Sequence Changes in an Antibody Fv Against a MarR Family Regulator

Target, a MarR family transcriptional regulator from Pseudomonas (possibly a single domain of it): MAKSSGTQPKLSKVQANVMLWLSQGWDAHVPHGSVVEINGKHICNTATLHALEKAGLVAKEQSGLWTSTPEGKKLSPSYQEMDRE

Starting binder, an antibody Fv (H: heavy chain, L: light chain, each numbered sequentially; residues without a prefix are the target's): VH: DVQLQESGPSLVKPSQTLSLTCSVTGDWIDVKPSSWIRKFPGNRLEYMGYVLWIPMLDYNPSLKSRISITRDTSKNQYYLDLNSVTTEDTATYYCANVTLEYWGQGTLVTVSA VL: DIVLTQSPATLSVTPGNSVSLSCRASQSGWVTYHWYQQKSHESPRLLIKYIGYHNSGIPSRFSGSGSGTDFTLSINSVETEDFGMYFCQQQWQVRWTFGGGTKLEIK

Predicted complex (target, then binder):
Amino acid sequence: MAKSSGTQPKLSKVQANVMLWLSQGWDAHVPHGSVVEINGKHICNTATLHALEKAGLVAKEQSGLWTSTPEGKKLSPSYQEMDRE
Amino acid sequence: DVQLQESGPSLVKPSQTLSLTCSVTGDWIDVKPSSWIRKFPGNRLEYMGYVLWIPMLDYNPSLKSRISITRDTSKNQYYLDLNSVTTEDTATYYCANVTLEYWGQGTLVTVSA
Amino acid sequence: DIVLTQSPATLSVTPGNSVSLSCRASQSGWVTYHWYQQKSHESPRLLIKYIGYHNSGIPSRFSGSGSGTDFTLSINSVETEDFGMYFCQQQWQVRWTFGGGTKLEIK
């Protein structure tokens, strides 16, 4: 378990990449098995989505698609702050 | 009532730059008007590209040399610039969110001498 | 590039009857498909995502199916509000392409 104490939940690299997509308005679907796709790309396995759901960052909609929760959308830093150098 | 709205000139001369703005009106929460799509005469739709904040930006390769999509990060406004237009760029231009669930009303841009 | 061929180009139907609209891709692969409706003087409306998932608020009379290169939008018991253009769209990277459309019109 990561021990850093930043302003966000401790996420693995895979979890952070998923939230990078979903926090910006993409959705994810499971075309078959445990494969999770975002924008036509295999991004993670369903175990990753379930872990993020348990953390309150994503939700499975009634349709079966996965999207970010409002809390998940807060994870992405502002581009303005990163671009200020 | 939530609306995306395109604005800009309806007539542009060949070789000039077509510039459009996408604005949000109403009480949209978290909807980002990040994509541009155009519809040509004859009902052909073309996805042009999107911009979101870092690191997500991508353009249709067929337009990559002459398209720019930018944003005002404080206003959720998005801008389309298409350089060196020809009459073949005459189309109705739409802005939308990245998953194309929400669309603006569209604005017809005619490119003619 | 993937070319989407929609058929028929025009489909005339009496309200209350059911129809199926076809979308065929020029090749198969790591792509998925969406369906849009566009009525006269309106913007496109997303109906179906990822072959068969309903967008929010879409009536249950619309359904999507298919696999490989052959995809179908079905409308059970067409209503007068359903007349207009229907487009399929493939999603692969940024090279997203649309079919040429099927016009659904009153018979």

Every structure and every binding outcome below was computed from modeled complexes of target and binder; none was measured.

1. Candidate 1 carried H:K32R/L:Y53I/L:V94G, in CDR-H1, CDR-L2 and CDR-L3. Once the H:K32R/L:Y53I/L:V94G variant was adopted, the binder was predicted to bind the target more tightly. H:K32 had held no lasting contact, whereas H:R32 hydrogen-bonded to S76. L:Y53 had covered H29, S63, G64 and L65; the smaller L:I53 kept S63 and L65. L:G94 gained a backbone-to-backbone hydrogen bond with N39, perhaps because glycine has no side chain to get in the way. The salt bridge from L:K49 to D27 was lost. The three mutations were not separated. All three were carried forward in the new incumbent.

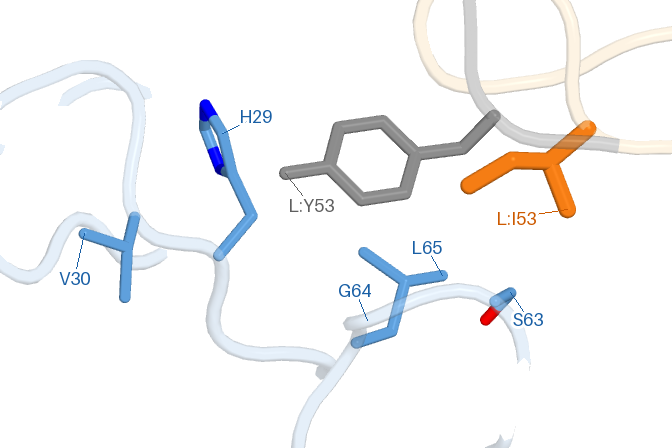
L:Y53I in close-up, old side chain gray and new one orange, with target residues H29, V30, S63, G64 and L65 in blue. Only one of the repeated predictions is pictured each time, with dashes for its possible hydrogen bonds; the description keeps to bonds found in a majority of the models.

2. Candidate 2 carried H:Y50R alone, in CDR-H2. So, the H:Y50R variant versus the incumbent: the variant was predicted to bind more weakly. H:Y50 had hydrogen-bonded to N39. H:R50 kept that bond and also lay against W26, while H:V98 gained contact with G25 and H:L52 lost its contact with Q24. On paper this was close to an even trade, so the contacts do not explain the drop. The incumbent stayed, with H:Y50.

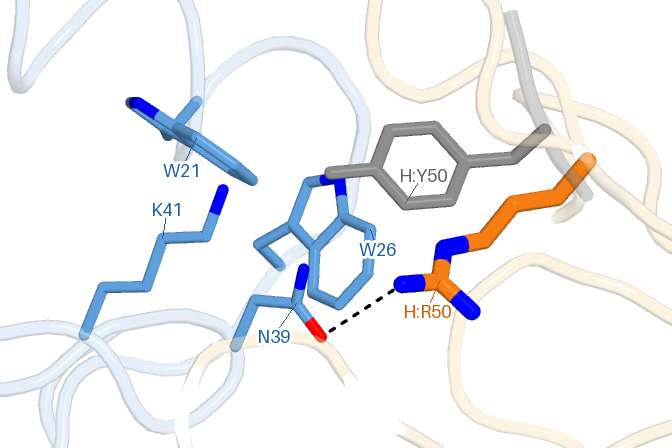
H:Y50R in close-up, with target residues W21, W26, N39 and K41.

3. Candidate 3 carried H:D30W/H:Y50H/H:W53R, one change in CDR-H1 and two in CDR-H2. With H:D30W/H:Y50H/H:W53R in the binder, its complex with the target was predicted to form far less readily. H:D30 had made a salt bridge with K73; H:W30 lay against P70 and K73 instead. H:H50 lost the hydrogen bond to N39, and H:R53 lost the contacts H:W53 had made with L20, P77 and E81. A likely reason is the loss of both a charge pair and a broad aromatic surface, though the shares cannot be divided. The incumbent stayed.

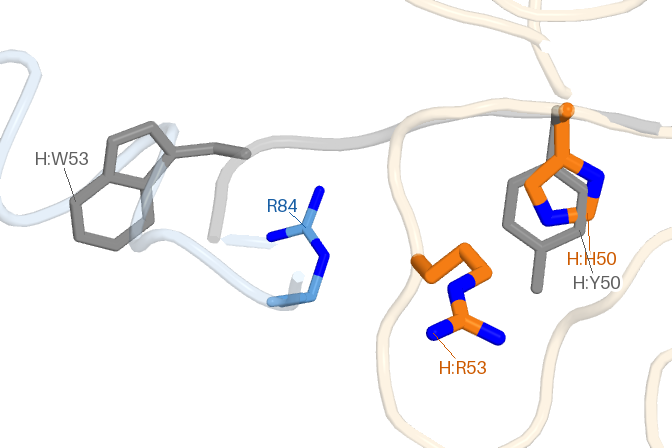
H:W53R and H:Y50H in close-up, the old binder laid onto the new pose, with target residue R84.

4. Candidate 4 carried H:R32V/L:Y50N/L:G94Y, in CDR-H1, CDR-L2 and CDR-L3. Once the H:R32V/L:Y50N/L:G94Y variant was adopted, the binder was predicted to bind the target far more loosely. The model reached no trustworthy arrangement, so no new contacts can be read. At stake were the hydrogen bond from H:R32 to S76, the contacts of L:Y50 with D27, H29 and L65, and the backbone pairing of L:G94 with N39. Valine cannot hydrogen-bond through its side chain, which may have contributed. The incumbent stayed.

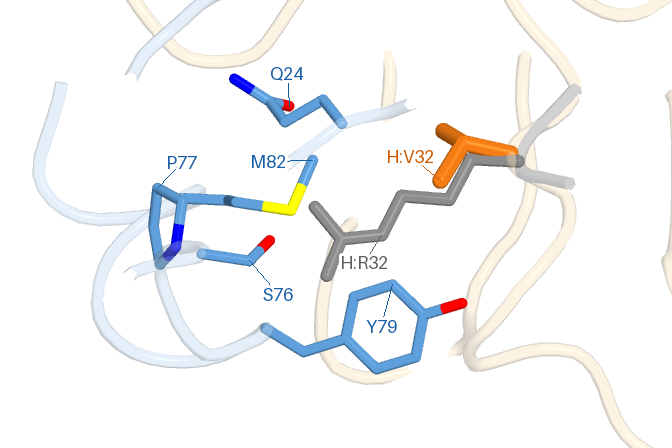
H:R32V in close-up, the variant laid onto the earlier design's pose, with target residues Q24, S76, P77, Y79 and M82.

5. Candidate 5 carried H:I54L alone, in CDR-H2. So, the H:I54L variant versus the incumbent: the variant was predicted to bind tighter. H:I54 had only grazed L20. At H:L54 the binder's backbone hydrogen-bonded to Q24, and the neighboring H:W53 gained contact with W21, while H:L52 gave up Q24. Leucine and isoleucine match in size and polarity, so the difference probably lies in side-chain shape. As a lone change, H:I54L earned the credit and was carried forward in the new incumbent.

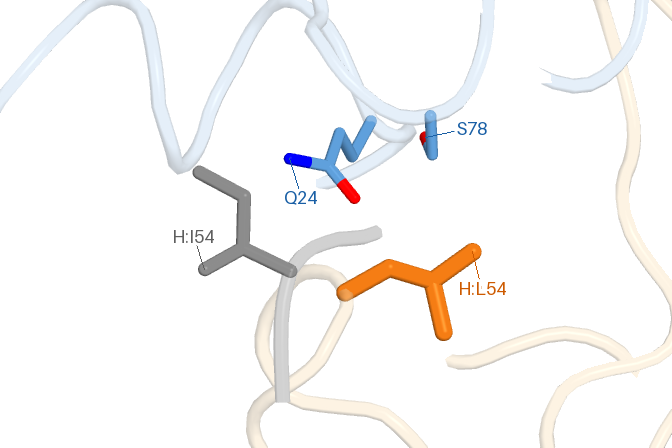
H:I54L in close-up, the old binder laid onto the new pose, with target residues Q24 and S78.

6. Candidate 6 carried L:G94R alone, in CDR-L3. With L:G94R in the binder, its complex with the target was predicted to form far less readily. L:G94 had paired backbone to backbone with N39. L:R94 lost that bond and brought a positive charge near K41, also positive, so repulsion is a likely reason. The whole pose moved: H:L52 and H:W53 both lost W21, while H:L52 gained Q24 and L:W96 gained N39. The incumbent stayed, with L:G94.

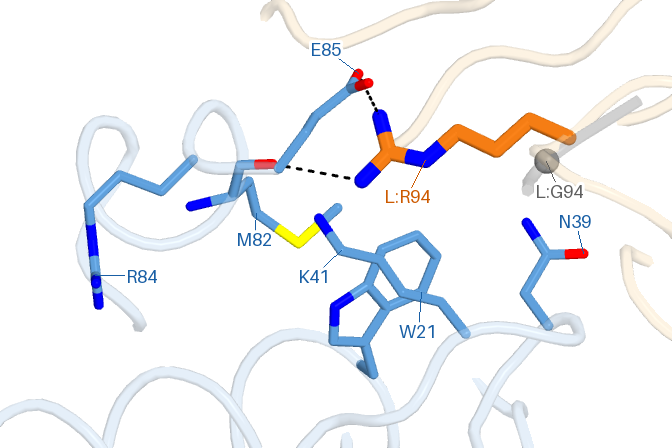
L:G94R in close-up, with target residues W21, N39, K41, M82, R84 and E85.

7. Candidate 7 carried H:V31N/H:W53L/H:M56I, one change in CDR-H1 and two in CDR-H2. Once the H:V31N/H:W53L/H:M56I variant was adopted, the binder was predicted to bind the target more loosely. Positions H:31 and H:56 had no lasting contact before or after. H:L53 still reached L20 and W21, as H:W53 had, but leucine offers less surface than tryptophan, which may account for part of the loss. The incumbent stayed.

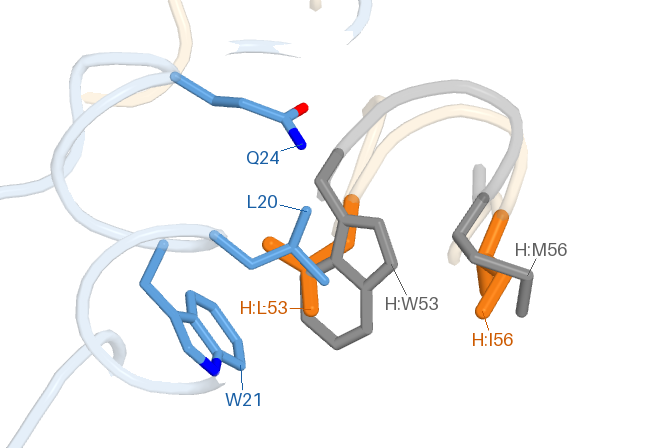
H:W53L and H:M56I in close-up, with target residues L20, W21 and Q24.

8. Candidate 8 carried H:R32H/H:L54F/H:V98W, in CDR-H1, CDR-H2 and CDR-H3. So, the H:R32H/H:L54F/H:V98W variant versus the incumbent: the variant was predicted to bind far more weakly. H:W98 gained a good deal, lying against Q24, G25 and W26 and hydrogen-bonding to the backbone of Q24, where H:V98 had touched only W26. Elsewhere H:H32 lost the hydrogen bond to S78, H:F54 lost the backbone bond to Q24, and L:K49 left L65. The larger side chains may have disturbed the fit around them. The incumbent stayed.

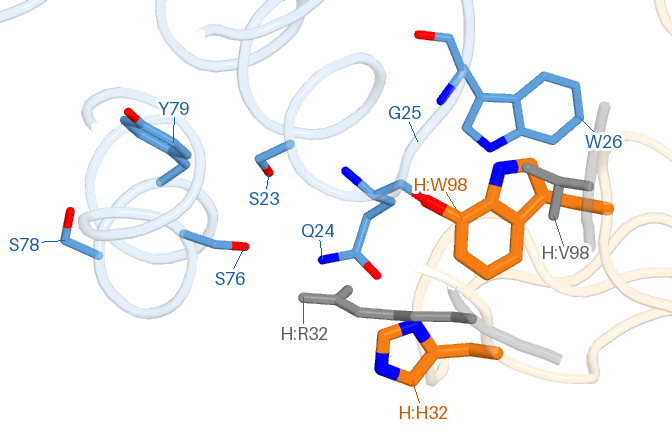
H:V98W and H:R32H in close-up, with target residues S23, Q24, G25, W26, S76, S78 and Y79.

9. Candidate 9 carried H:R32K/H:Y50F/L:G94L, in CDR-H1, CDR-H2 and CDR-L3. With H:R32K/H:Y50F/L:G94L in the binder, its complex with the target was predicted to form far less readily. H:K32 merely grazed S23 and Q24, losing the hydrogen bond to S78. H:F50, without tyrosine's hydroxyl, lost the bond to N39 and also its contact with W26. L:L94 lost its backbone pairing with N39, although L:Q93 picked up a similar one. The polar losses are a plausible reason, but no single mutation can be blamed. The incumbent stayed.

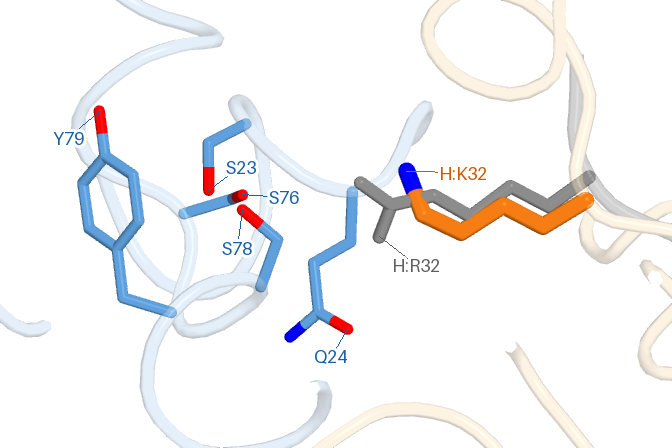
H:R32K in close-up, with target residues S23, Q24, S76, S78 and Y79.

10. Candidate 10 carried H:L52P/L:Y50F/L:G94W, in CDR-H2, CDR-L2 and CDR-L3. Once the H:L52P/L:Y50F/L:G94W variant was adopted, the binder was predicted to bind the target far more loosely. The modeled pose was too uncertain to read. In the incumbent, H:L52 touched W21 and its backbone bonded to W26, L:Y50 hydrogen-bonded to D27, and L:G94 paired with N39. Phenylalanine lacks the hydroxyl that tyrosine can use near D27, one possible factor among three. The incumbent stayed.

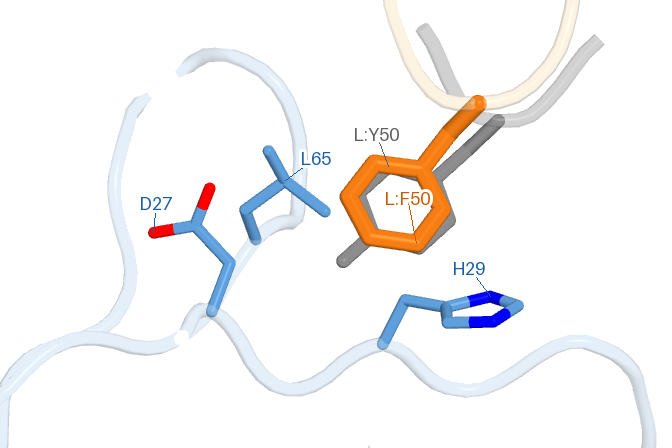
L:Y50F in close-up, with target residues D27, H29 and L65.

11. Candidate 11 carried H:I29V/H:Y50M/H:T99F, in CDR-H1, CDR-H2 and CDR-H3. So, the H:I29V/H:Y50M/H:T99F variant versus the incumbent: the variant was predicted to bind far more weakly. H:F99 gained firm contact with G25 and W26, which H:T99 had only brushed. H:M50 stayed against W26 but could not replace the hydrogen bond to N39, H:V29 lost a slight touch on Y79, and L:K49 left L65. These losses look too modest to explain so large a drop. The incumbent stayed.

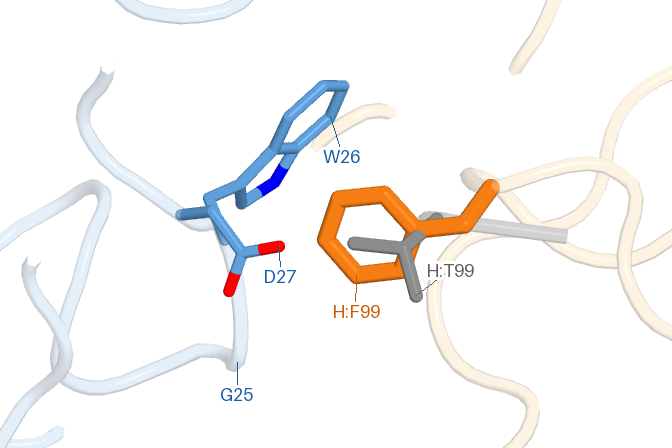
H:T99F in close-up, with target residues G25, W26 and D27.

12. Candidate 12 carried H:L54I/H:T99S/L:Y50N, in CDR-H2, CDR-H3 and CDR-L2. With H:L54I/H:T99S/L:Y50N in the binder, its complex with the target was predicted to form far less readily. Again the model gave no dependable pose, so the new contacts are unknown. The incumbent's L:Y50 had touched D27, H29 and L65 and hydrogen-bonded to D27; asparagine is polar but has no aromatic ring to cover that patch, a possible reason. H:L54I also undid the change from Candidate 5. The incumbent stayed.

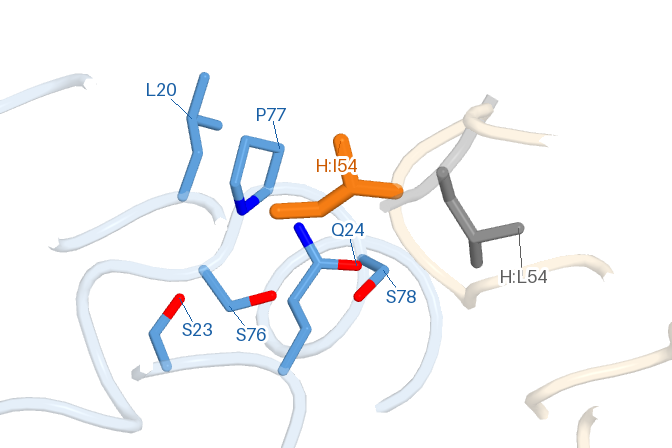
H:L54I in close-up, the variant laid onto the earlier design's pose, with target residues L20, S23, Q24, S76, P77 and S78.

13. Candidate 13 carried H:D30Q alone, in CDR-H1. Once the H:D30Q variant was adopted, the binder was predicted to bind the target about as before. The salt bridge from H:D30 to K73 became a hydrogen bond from H:Q30 to the same lysine, so a polar partner for K73 was probably enough. H:Y50 lost its bond to N39, while the backbone of H:W53 gained one to Q24. With no clear gain, the incumbent stayed, with H:D30.

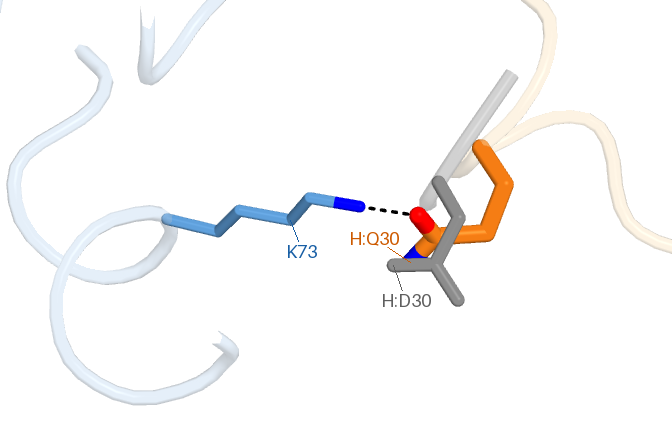
H:D30Q in close-up, with target residue K73.

14. Candidate 14 carried H:P33A/H:L52M/L:W92H, in CDR-H1, CDR-H2 and CDR-L3. So, the H:P33A/H:L52M/L:W92H variant versus the incumbent: the variant was predicted to bind tighter. H:M52 lay against W21, Q24 and W26, where H:L52 had touched W21 alone; methionine's longer, flexible side chain may suit this surface. H:A33 grazed Q24, and L:H92 grazed G40 as L:W92 had. The pose shifted: H:R32 bonded to the backbone of K73 and H:L54 reached L20, but H:Y50 lost its bond to N39. All three mutations were carried forward together in the new incumbent.

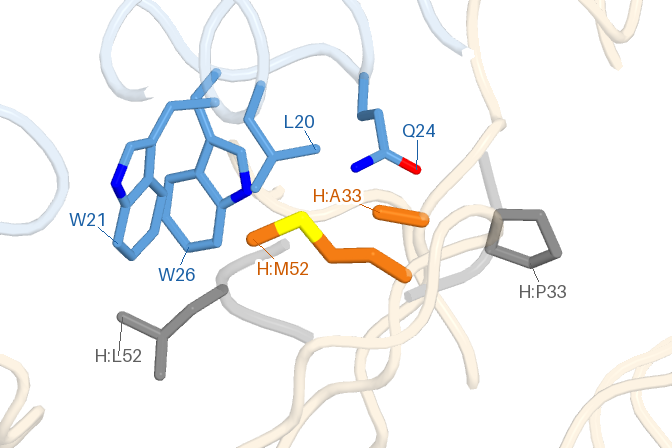
H:L52M and H:P33A in close-up, the old binder laid onto the new pose, with target residues L20, W21, Q24 and W26.

15. Candidate 15 carried H:V98G/H:T99N/L:W30S, two changes in CDR-H3 and one in CDR-L1. With H:V98G/H:T99N/L:W30S in the binder, its complex with the target was predicted to form less readily. H:V98 had rested on W26, and H:G98 scarcely met it; L:W30 had covered H32, and L:S30 touched nothing lasting. The likely reason is lost nonpolar and aromatic surface. The hydrogen bond from L:Y50 to D27 also went. The incumbent stayed.

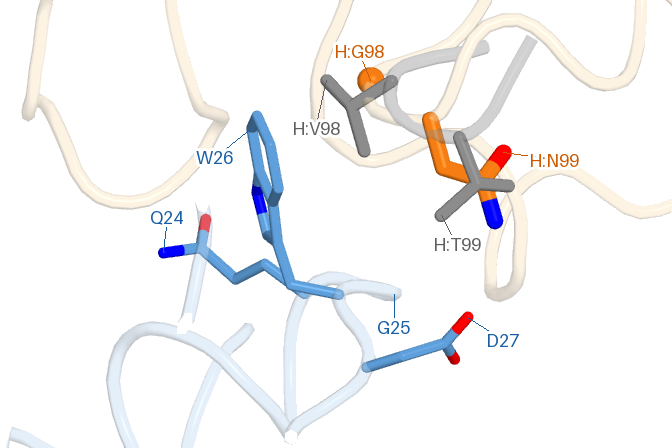
H:V98G and H:T99N in close-up, with target residues Q24, G25, W26 and D27.

16. Candidate 16 carried H:V31N/L:V31E/L:Q91T, in CDR-H1, CDR-L1 and CDR-L3. Once the H:V31N/L:V31E/L:Q91T variant was adopted, the binder was predicted to bind the target more tightly. The contacts explain little of this. H:N31 touched nothing lasting, as in Candidate 7; L:E31 only grazed P31; and L:T91 stayed against N39 but lost the hydrogen bond L:Q91 had made. All three mutations were carried forward.

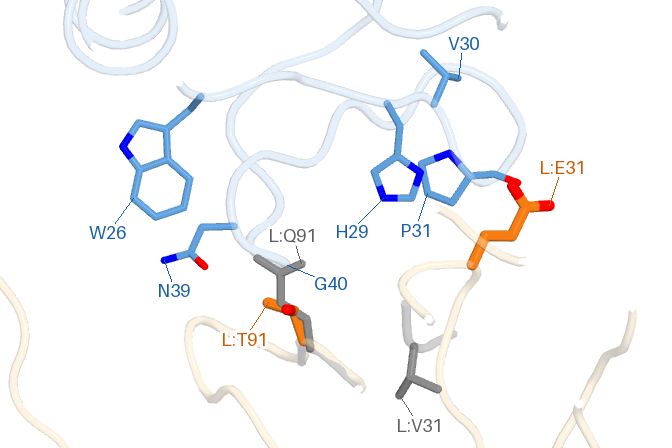
L:Q91T and L:V31E in close-up, with target residues W26, H29, V30, P31, N39 and G40.

The incumbent after Candidate 16 was the overall best, predicted to bind far more tightly than the starting binder. It combined the mutations of Candidates 1, 5, 14 and 16.

Final binder: VH: DVQLQESGPSLVKPSQTLSLTCSVTGDWIDNRASSWIRKFPGNRLEYMGYVMWLPMLDYNPSLKSRISITRDTSKNQYYLDLNSVTTEDTATYYCANVTLEYWGQGTLVTVSA VL: DIVLTQSPATLSVTPGNSVSLSCRASQSGWETYHWYQQKSHESPRLLIKYIGIHNSGIPSRFSGSGSGTDFTLSINSVETEDFGMYFCQQTHQGRWTFGGGTKLEIK

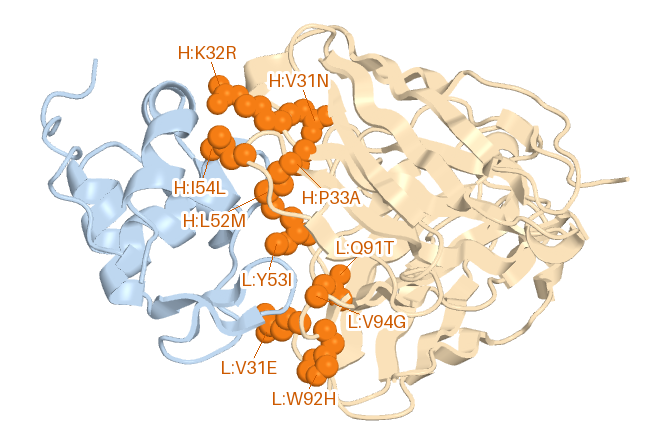
The whole final complex, target pale blue and binder pale orange, with side chains that differ from the start as orange spheres.

What this target wants from a binder, as far as the predictions show, is a nonpolar and aromatic heavy-chain surface framed by well-placed polar contacts. The center is the stretch from L20 to W26. There the predictions favor methionine at H:52, leucine at H:54, tryptophan at H:53 and valine at H:98. Only the leucine was tested alone; bulkier phenylalanine at H:54 and tryptophan at H:98 appeared together in a much weaker candidate, despite new contacts.

At the edge, K73 favors a polar partner at H:30, where aspartate and glutamine were predicted to do about equally well. Arginine is favored at H:32, where it can reach the serines at 76 and 78; valine, histidine and lysine there all came in weaker candidates, always with other changes. Tyrosine is favored at H:50: arginine alone weakened the prediction, and histidine, phenylalanine and methionine fared worse in company. Its bond to N39 seems dispensable, since the final design lacks it.

On the light chain, tyrosine at L:50 serves D27, H29 and L65 with both a ring and a hydrogen bond, and every candidate that replaced it was predicted to be much weaker. Glycine at L:94 lets the backbone meet N39. Arginine there was harmful by itself, so a positive charge near K41 is best avoided, and larger side chains at that position also appeared only in much weaker candidates. The benefits of isoleucine at L:53 and of the last three mutations remain unseparated from their companions.